The starting design was a nanobody, modelled with all three CDR loops against the strands and neighbouring helical surface of a SUKH-4 immunity protein from Micromonosporaceae.

Target sequence: MNDHHGGAWTLHRSDDGGVLADLVVNGGDFPWLYARVDPREGLAEVRPLFVEELRLLDGIDEDVESWEHAYEAVRNAVTLRYPDGQEVPEFLLHIDGNEAWWRWSDEPFDEQNA

Starting binder sequence: QVQLVESGGGMVQPGGSLRLSCAASGFTSIAYEMHWVRRAPGKGPEWVSTIDGLGSLKSYADSVEGRFTISRDNAKNTLYLQMNSLKPEDTALYYCAKTVRRRRGRVTYYWGQGTQVTVSS

The predicted pose of the binder on its target:
Amino acid sequence: MNDHHGGAWTLHRSDDGGVLADLVVNGGDFPWLYARVDPREGLAEVRPLFVEELRLLDGIDEDVESWEHAYEAVRNAVTLRYPDGQEVPEFLLHIDGNEAWWRWSDEPFDEQNA
Amino acid sequence: QVQLVESGGGMVQPGGSLRLSCAASGFTSIAYEMHWVRRAPGKGPEWVSTIDGLGSLKSYADSVEGRFTISRDNAKNTLYLQMNSLKPEDTALYYCAKTVRRRRGRVTYYWGQGTQVTVSS
Repeated sequence: MNDHHGGAWTLHRSDDGGVLADLVVNGGDFPWLYARVDPREGLAEVRPLFVEELRLLDGIDEDVESWEHAYEAVRNAVTLRYPDGQEVPEFLLHIDGNEAWWRWSDEPFDEQNA
Repeated sequence: QVQLVESGGGMVQPGGSLRLSCAASGFTSIAYEMHWVRRAPGKGPEWVSTIDGLGSLKSYADSVEGRFTISRDNAKNTLYLQMNSLKPEDTALYYCAKTVRRRRGRVTYYWGQGTQVTVSS
């Protein structure tokens, strides 16, 4: 892999911390980052969750609750890490094929304000 | 299906304050970003501020930073823009917008009707 992609973000399986993919940033449109997905062996196990949430995102205006439920499954299955390896507290991540795009927060969502 | 209704505009002297509101359905979803955009007489739209669905990412245009504050009230599904130290150049029709990013380069926008802010002596 070309090292000028150093500083890639990584996707990890929640239950064991195993790396599922490298997310190699190739663009941005604040607050979103765009990346190529370089898959590791375990990515296939979670890919159906991303497929389902994206399918429901297309109809989100008619059924927000179904999309939110599907995205919760993604959030329960994976974690996202910064290039320095620290966990991202909150994120909205989409994966379609070998493309990813996400936005994030450096602070946990404050449930008292929900 | 998605409806956005702005309010709180009016006439104010330079240095004054106003608080704009935007009532929005589905406001609590993480998938949506909310924005304020303004259109001054004879000019195109100018982005003012953005807040994400989590309420944690906030950003402002340079022209308003330090004077305007974006916020949301989850209990009321309402977006706010607190505008302080108003200047004549802030005179504009202020729109609330809601977006969902479906893919790189594909964003769906939902717009309110706008509320007029006029800053003059």

CDR1 lay against the target's Trp67, CDR2 reached its Phe30 and Arg103, and an arginine-rich CDR3 paired with its Asp29, Asp58, Asp61 and Asp96. Numbering is sequential along each chain and follows no antibody scheme. All structures were predicted, and every effect on binding was a computed judgement of the interface, not a measurement. Each mutant was built on and compared with the best design so far, called the reference.

The first mutant combined p.Ala31Asp and p.Arg102Asn. The alanine had rested on the target's Trp67, while the arginine had bonded to the backbone of target Leu57 and Asp58 and paired with Asp61. When introduced into this binder, the changes greatly impaired predicted binding. The mutant could not be placed reliably, leaving its contacts unknown. A charge beside the tryptophan, the loss of a salt bridge, or both may have been responsible.

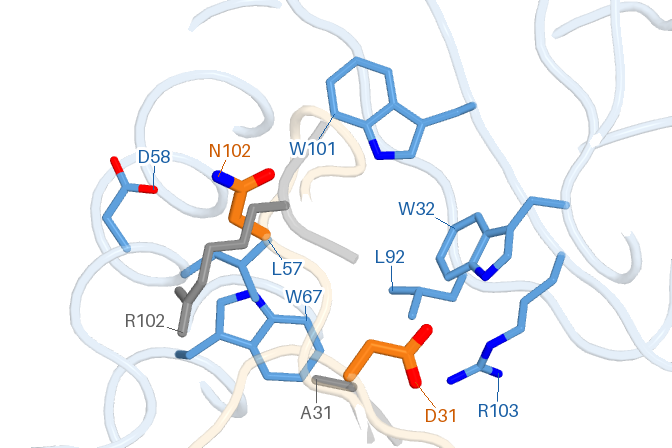
Changes p.Ala31Asp and p.Arg102Asn overlaid on the earlier pose near target Leu57, Asp58 and Trp67, with old side chains gray, new ones orange and target residues blue. Dashes in these pictures mark polar contacts in a single prediction; the description keeps to bonds found in a majority of the models.

The change p.Glu33Ile replaced a CDR1 glutamate that had hydrogen-bonded to the target's Trp32 and formed a salt bridge with its Arg103. This mutant was predicted to bind more strongly than the reference, and took its place. Isoleucine packed against target Pro31, Trp32 and Arg103, suggesting that nonpolar contact suited this patch better than the polar bonds had.

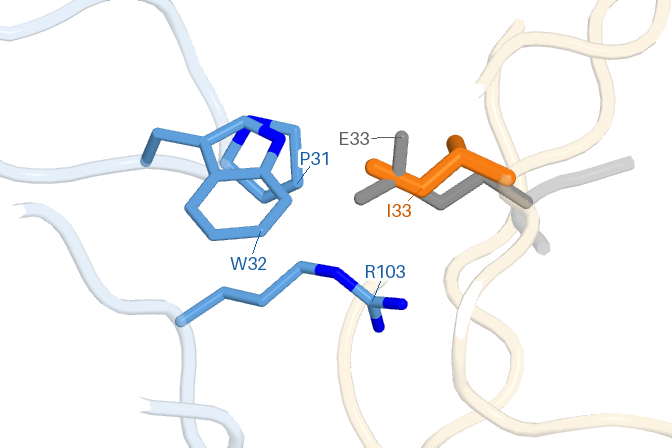
The p.Glu33Ile site with target Pro31, Trp32 and Arg103.

In CDR3, p.Arg101Pro removed an arginine that had lain against target Trp32, Tyr34 and Trp101, bonding to Tyr34 and Asp29. Predicted affinity after the change was greatly reduced. Of those partners, proline kept only Trp32. It was probably too short to span the aromatic cluster, and may also have distorted the loop.

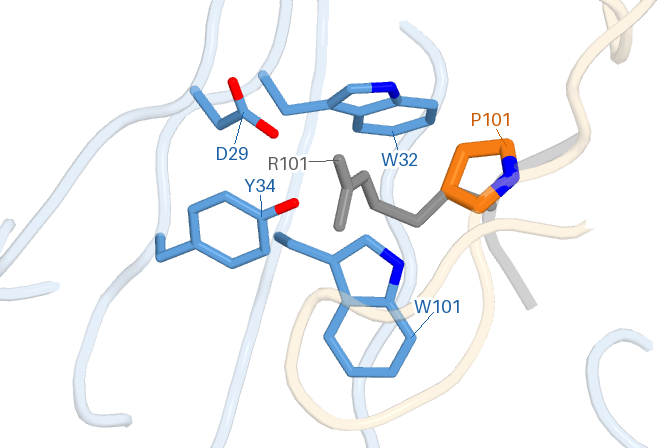
The p.Arg101Pro site with target Asp29, Trp32, Tyr34 and Trp101.

The next mutant carried p.Thr50Val, p.Leu54Val and p.Arg102Tyr. On the target, the threonine had touched Phe30, the leucine Arg103 and Trp104, and the arginine Leu57, Asp58 and Asp61. Together the changes impaired modelled binding. Binder Val50 kept the threonine's contact, Val54 shifted to target Phe109, and Tyr102 lay on target Leu57 and Asp58 without the former polar bonds. Either the altered packing or the missing charge could have accounted for the decline.

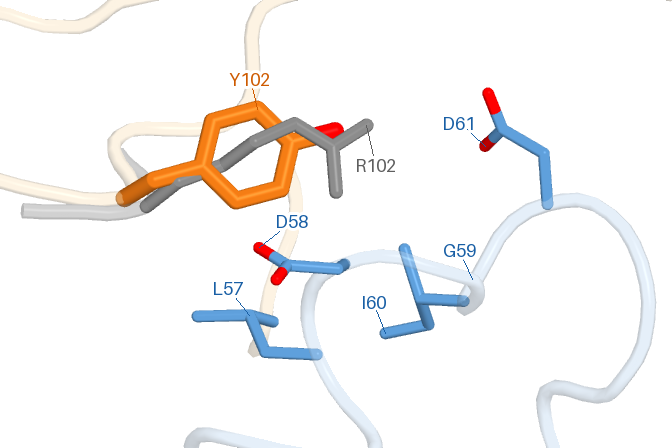
The p.Arg102Tyr site beside the target stretch from Leu57 to Asp61.

The changes p.Tyr32Arg and p.Arg103Tyr replaced a tyrosine hydrogen-bonded to target Asp61 and an arginine that had touched target Leu54 and Trp101 while pairing with Asp58 and Asp96. The mutant was expected to bind far less strongly than the reference. No dependable arrangement of the complex emerged, so contacts could not explain the result, and neither change could be singled out.

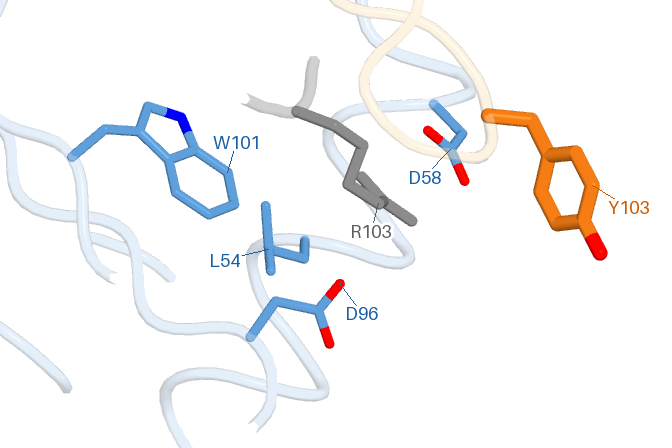
The change p.Arg103Tyr overlaid on the earlier pose, with target Leu54, Asp58, Asp96 and Trp101.

Another mutant joined p.Ile33Val, p.Gly55Ser and p.Arg101Lys. The isoleucine had covered target Pro31, Trp32 and Arg103, the glycine had grazed target Asn113, and the arginine had spanned the aromatic cluster to target Asp29. Predicted affinity improved, and this became the reference. Valine gave up target Trp32, serine met target Ser105, and lysine kept the arginine's partners while adding a backbone hydrogen bond to target Trp101. The added contacts plausibly helped, although no change was tested alone.

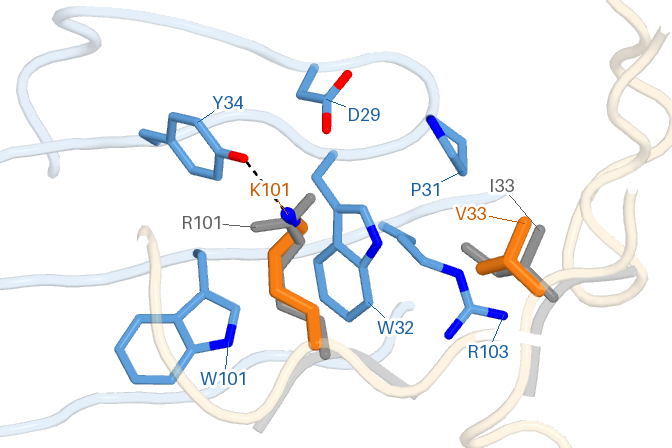
The p.Arg101Lys and p.Ile33Val sites with target Asp29, Pro31, Trp32, Tyr34, Trp101 and Arg103.

The change p.Ser29Ile enlarged a CDR1 residue that had only brushed the target's Ile60, Val64, Trp67 and Glu68. In this binder it impaired predicted binding. The new isoleucine found no lasting partner, and the binder's adjacent Ile30 lost its hold on target Trp67, Tyr71 and Arg103. The bulkier residue seemed to shift the loop, and new contacts elsewhere did not compensate.

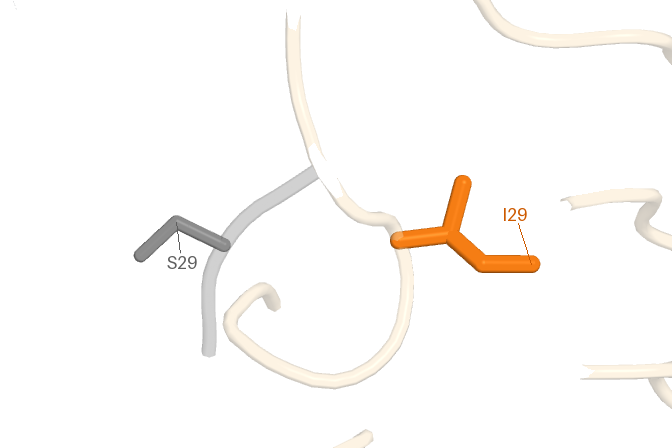
The p.Ser29Ile site, with the earlier binder overlaid on the new pose.

With p.Ser59Val, a CDR2 serine resting on target Phe30 became nonpolar. The mutant was predicted to bind about as strongly as the reference, and was not kept. Valine met the same ring, apparently to no advantage, and binder Lys101 lost its backbone hydrogen bond.

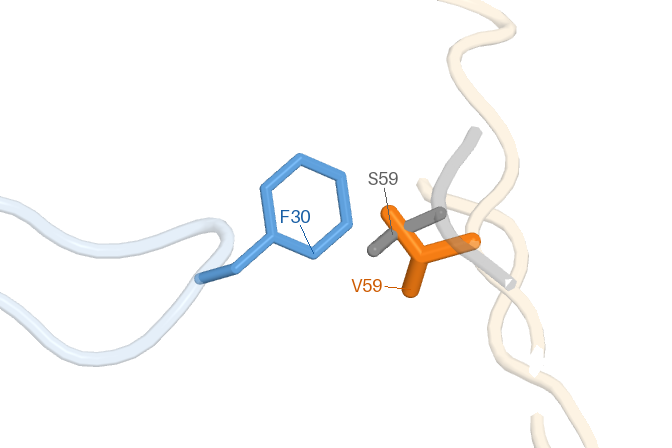
The p.Ser59Val site with target Phe30.

The change p.Leu54Thr shortened a CDR2 side chain that had nestled against target Phe91, Arg103 and Trp104. Computed affinity was reduced. Threonine touched target Phe109 instead, as valine had earlier, and the backbone bond of binder Lys101 was lost. Short, beta-branched residues probably lacked leucine's reach into this largely aromatic patch.

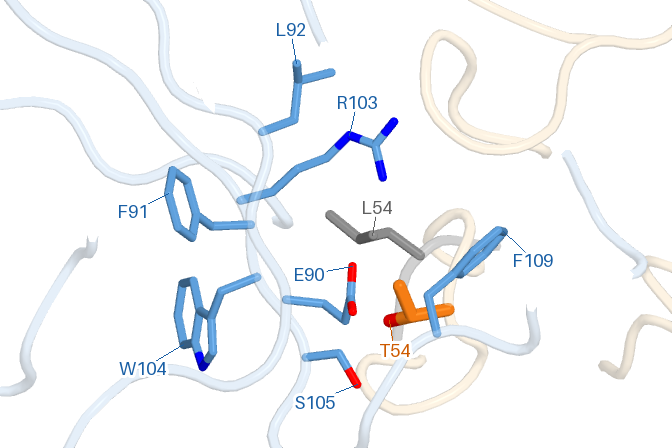
The p.Leu54Thr site with target Phe91, Arg103, Trp104 and Phe109.

In CDR1, p.Phe27Tyr added a hydroxyl to a ring that had made no consistent target contact. It had no appreciable effect on predicted binding, and the reference stood. Tyrosine likewise found no stable partner, which probably explained the indifference.

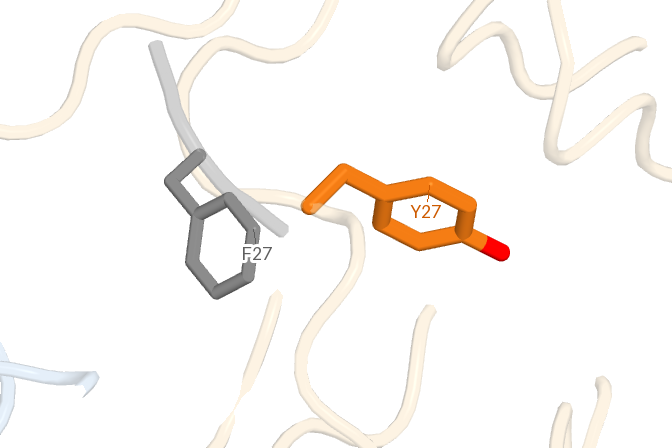
The p.Phe27Tyr site, with the earlier binder superposed on the new pose.

The change p.Arg103Gly removed the CDR3 side chain that had touched target Leu54 and Trp101 and paired with Asp58 and Asp96. The mutant was predicted to bind more strongly, and became the reference. Glycine only skimmed target Trp101, but binder Arg102 exchanged its bond to the backbone of target Asp58 for a salt bridge, and binder Val33 reached target Trp32. Less crowding or a more flexible loop may have let these residues settle better.

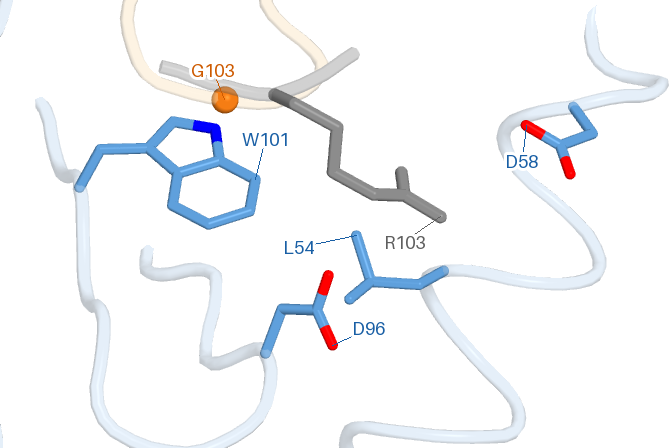
The p.Arg103Gly site with target Leu54, Asp58, Asp96 and Trp101.

In CDR2, p.Leu57Asn replaced a leucine lying on target Phe30. Predicted affinity was essentially unchanged, and leucine was retained. Asparagine made the same contact, suggesting that this position did not require a hydrophobic residue.

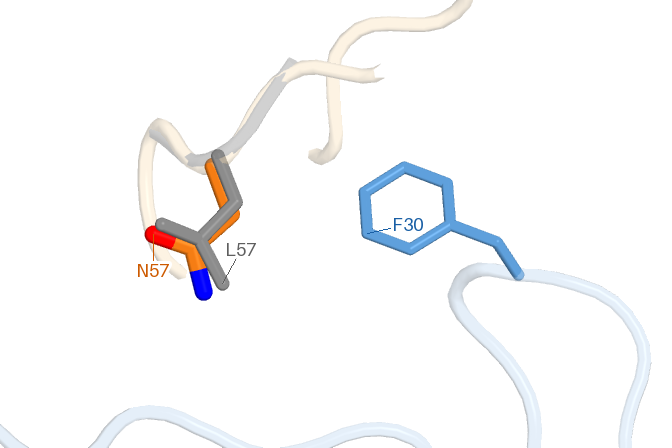
The p.Leu57Asn site with target Phe30.

The change p.Lys101Leu took the charge from the residue that had crossed the aromatic cluster to bond with target Asp29 and Tyr34. It left modelled binding about the same, and lysine stayed. Leucine lost both bonds but kept the packing on target Trp32, Tyr34 and Trp101, along with the backbone hydrogen bond. Set beside the proline result, this suggested that covering the rings mattered more than charge.

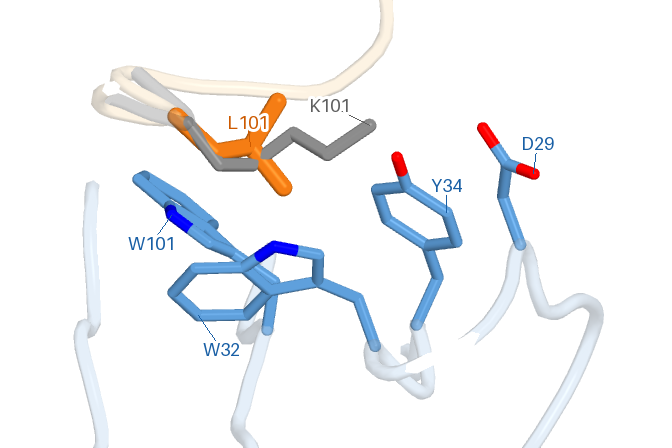
The p.Lys101Leu site with target Asp29, Trp32, Tyr34 and Trp101.

The pair p.Thr28Ser and p.Met34Asp altered CDR1 residues that had lacked persistent target contacts. The mutant was predicted to bind more strongly than the reference, and replaced it. Serine lightly touched target Glu68 and aspartate had no regular partner, while binder Arg102 and Tyr110 lost hydrogen bonds to the target. The contacts did not explain the gain.

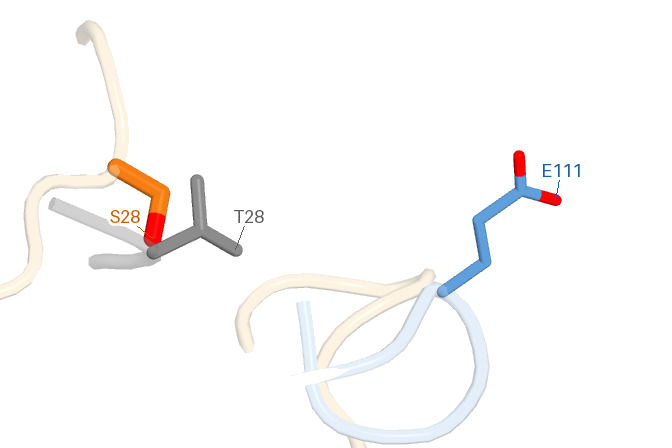
The p.Thr28Ser site with target Glu111.

With p.Thr50Tyr, a large ring replaced the CDR2 threonine that had touched target Phe30. Predicted affinity fell. Tyrosine lay on target Pro31 instead, while binder Val33 lost target Trp32 and binder Ser59 lost target Phe30. Despite new contacts elsewhere, the ring appeared too bulky for the existing fit.

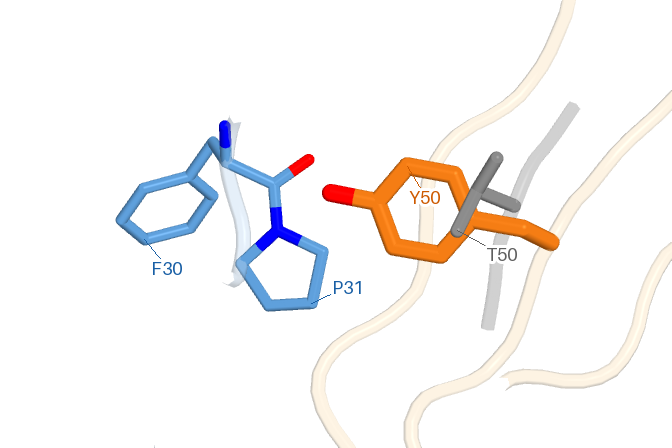
The p.Thr50Tyr site with target Phe30 and Pro31.

The change p.Arg104Pro replaced a CDR3 arginine that had hydrogen-bonded to target Asn26 and leaned on Tyr34. It made little difference to predicted binding and was not adopted. Proline packed against target Tyr34, Glu99 and Trp101, with a backbone hydrogen bond to Tyr34, perhaps offsetting the lost bond.

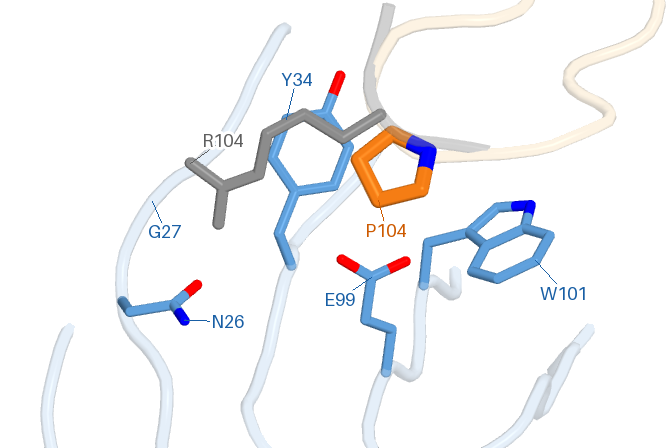
The p.Arg104Pro site with target Asn26, Tyr34, Glu99 and Trp101.

The best design overall carried p.Thr28Ser, p.Glu33Val, p.Met34Asp, p.Gly55Ser, p.Arg101Lys and p.Arg103Gly. Its interface was modelled with confidence, and its predicted binding was far better than that of the starting design.

Final binder sequence: QVQLVESGGGMVQPGGSLRLSCAASGFSSIAYVDHWVRRAPGKGPEWVSTIDGLSSLKSYADSVEGRFTISRDNAKNTLYLQMNSLKPEDTALYYCAKTVKRGRGRVTYYWGQGTQVTVSS

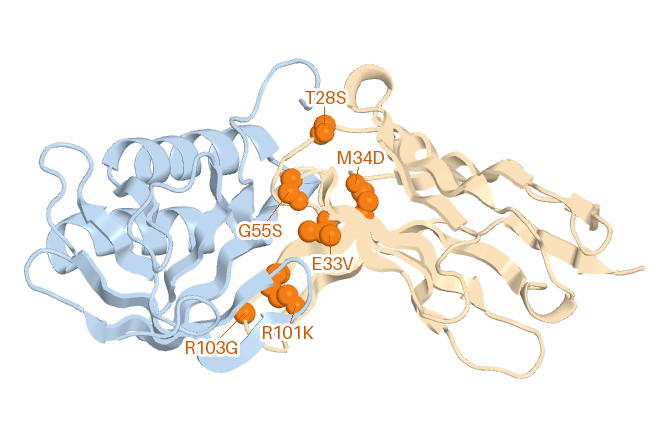
The whole final complex, with the target pale blue, the binder pale orange and side chains that differ from the start as orange spheres.

Against this target, the predictions favored close packing on aromatic surfaces over the accumulation of salt bridges. In the binder, that meant a modest hydrophobic residue at 33 against target Pro31, Trp32 and Arg103, leucine at 54 to reach target Phe91 and Trp104, and lysine or leucine at 101 across target Trp32, Tyr34 and Trp101. They preferred glycine to arginine at binder position 103, and serine at 29, which left binder Ile30 on target Trp67. Binder Arg102 seemed worth keeping opposite the acidic helical surface, although it was only replaced alongside other changes. Binder positions 27, 57, 59 and 104 tolerated the substitutions tried. The predictions argued against proline at 101, short branched residues at 54, and added bulk at 29 or 50.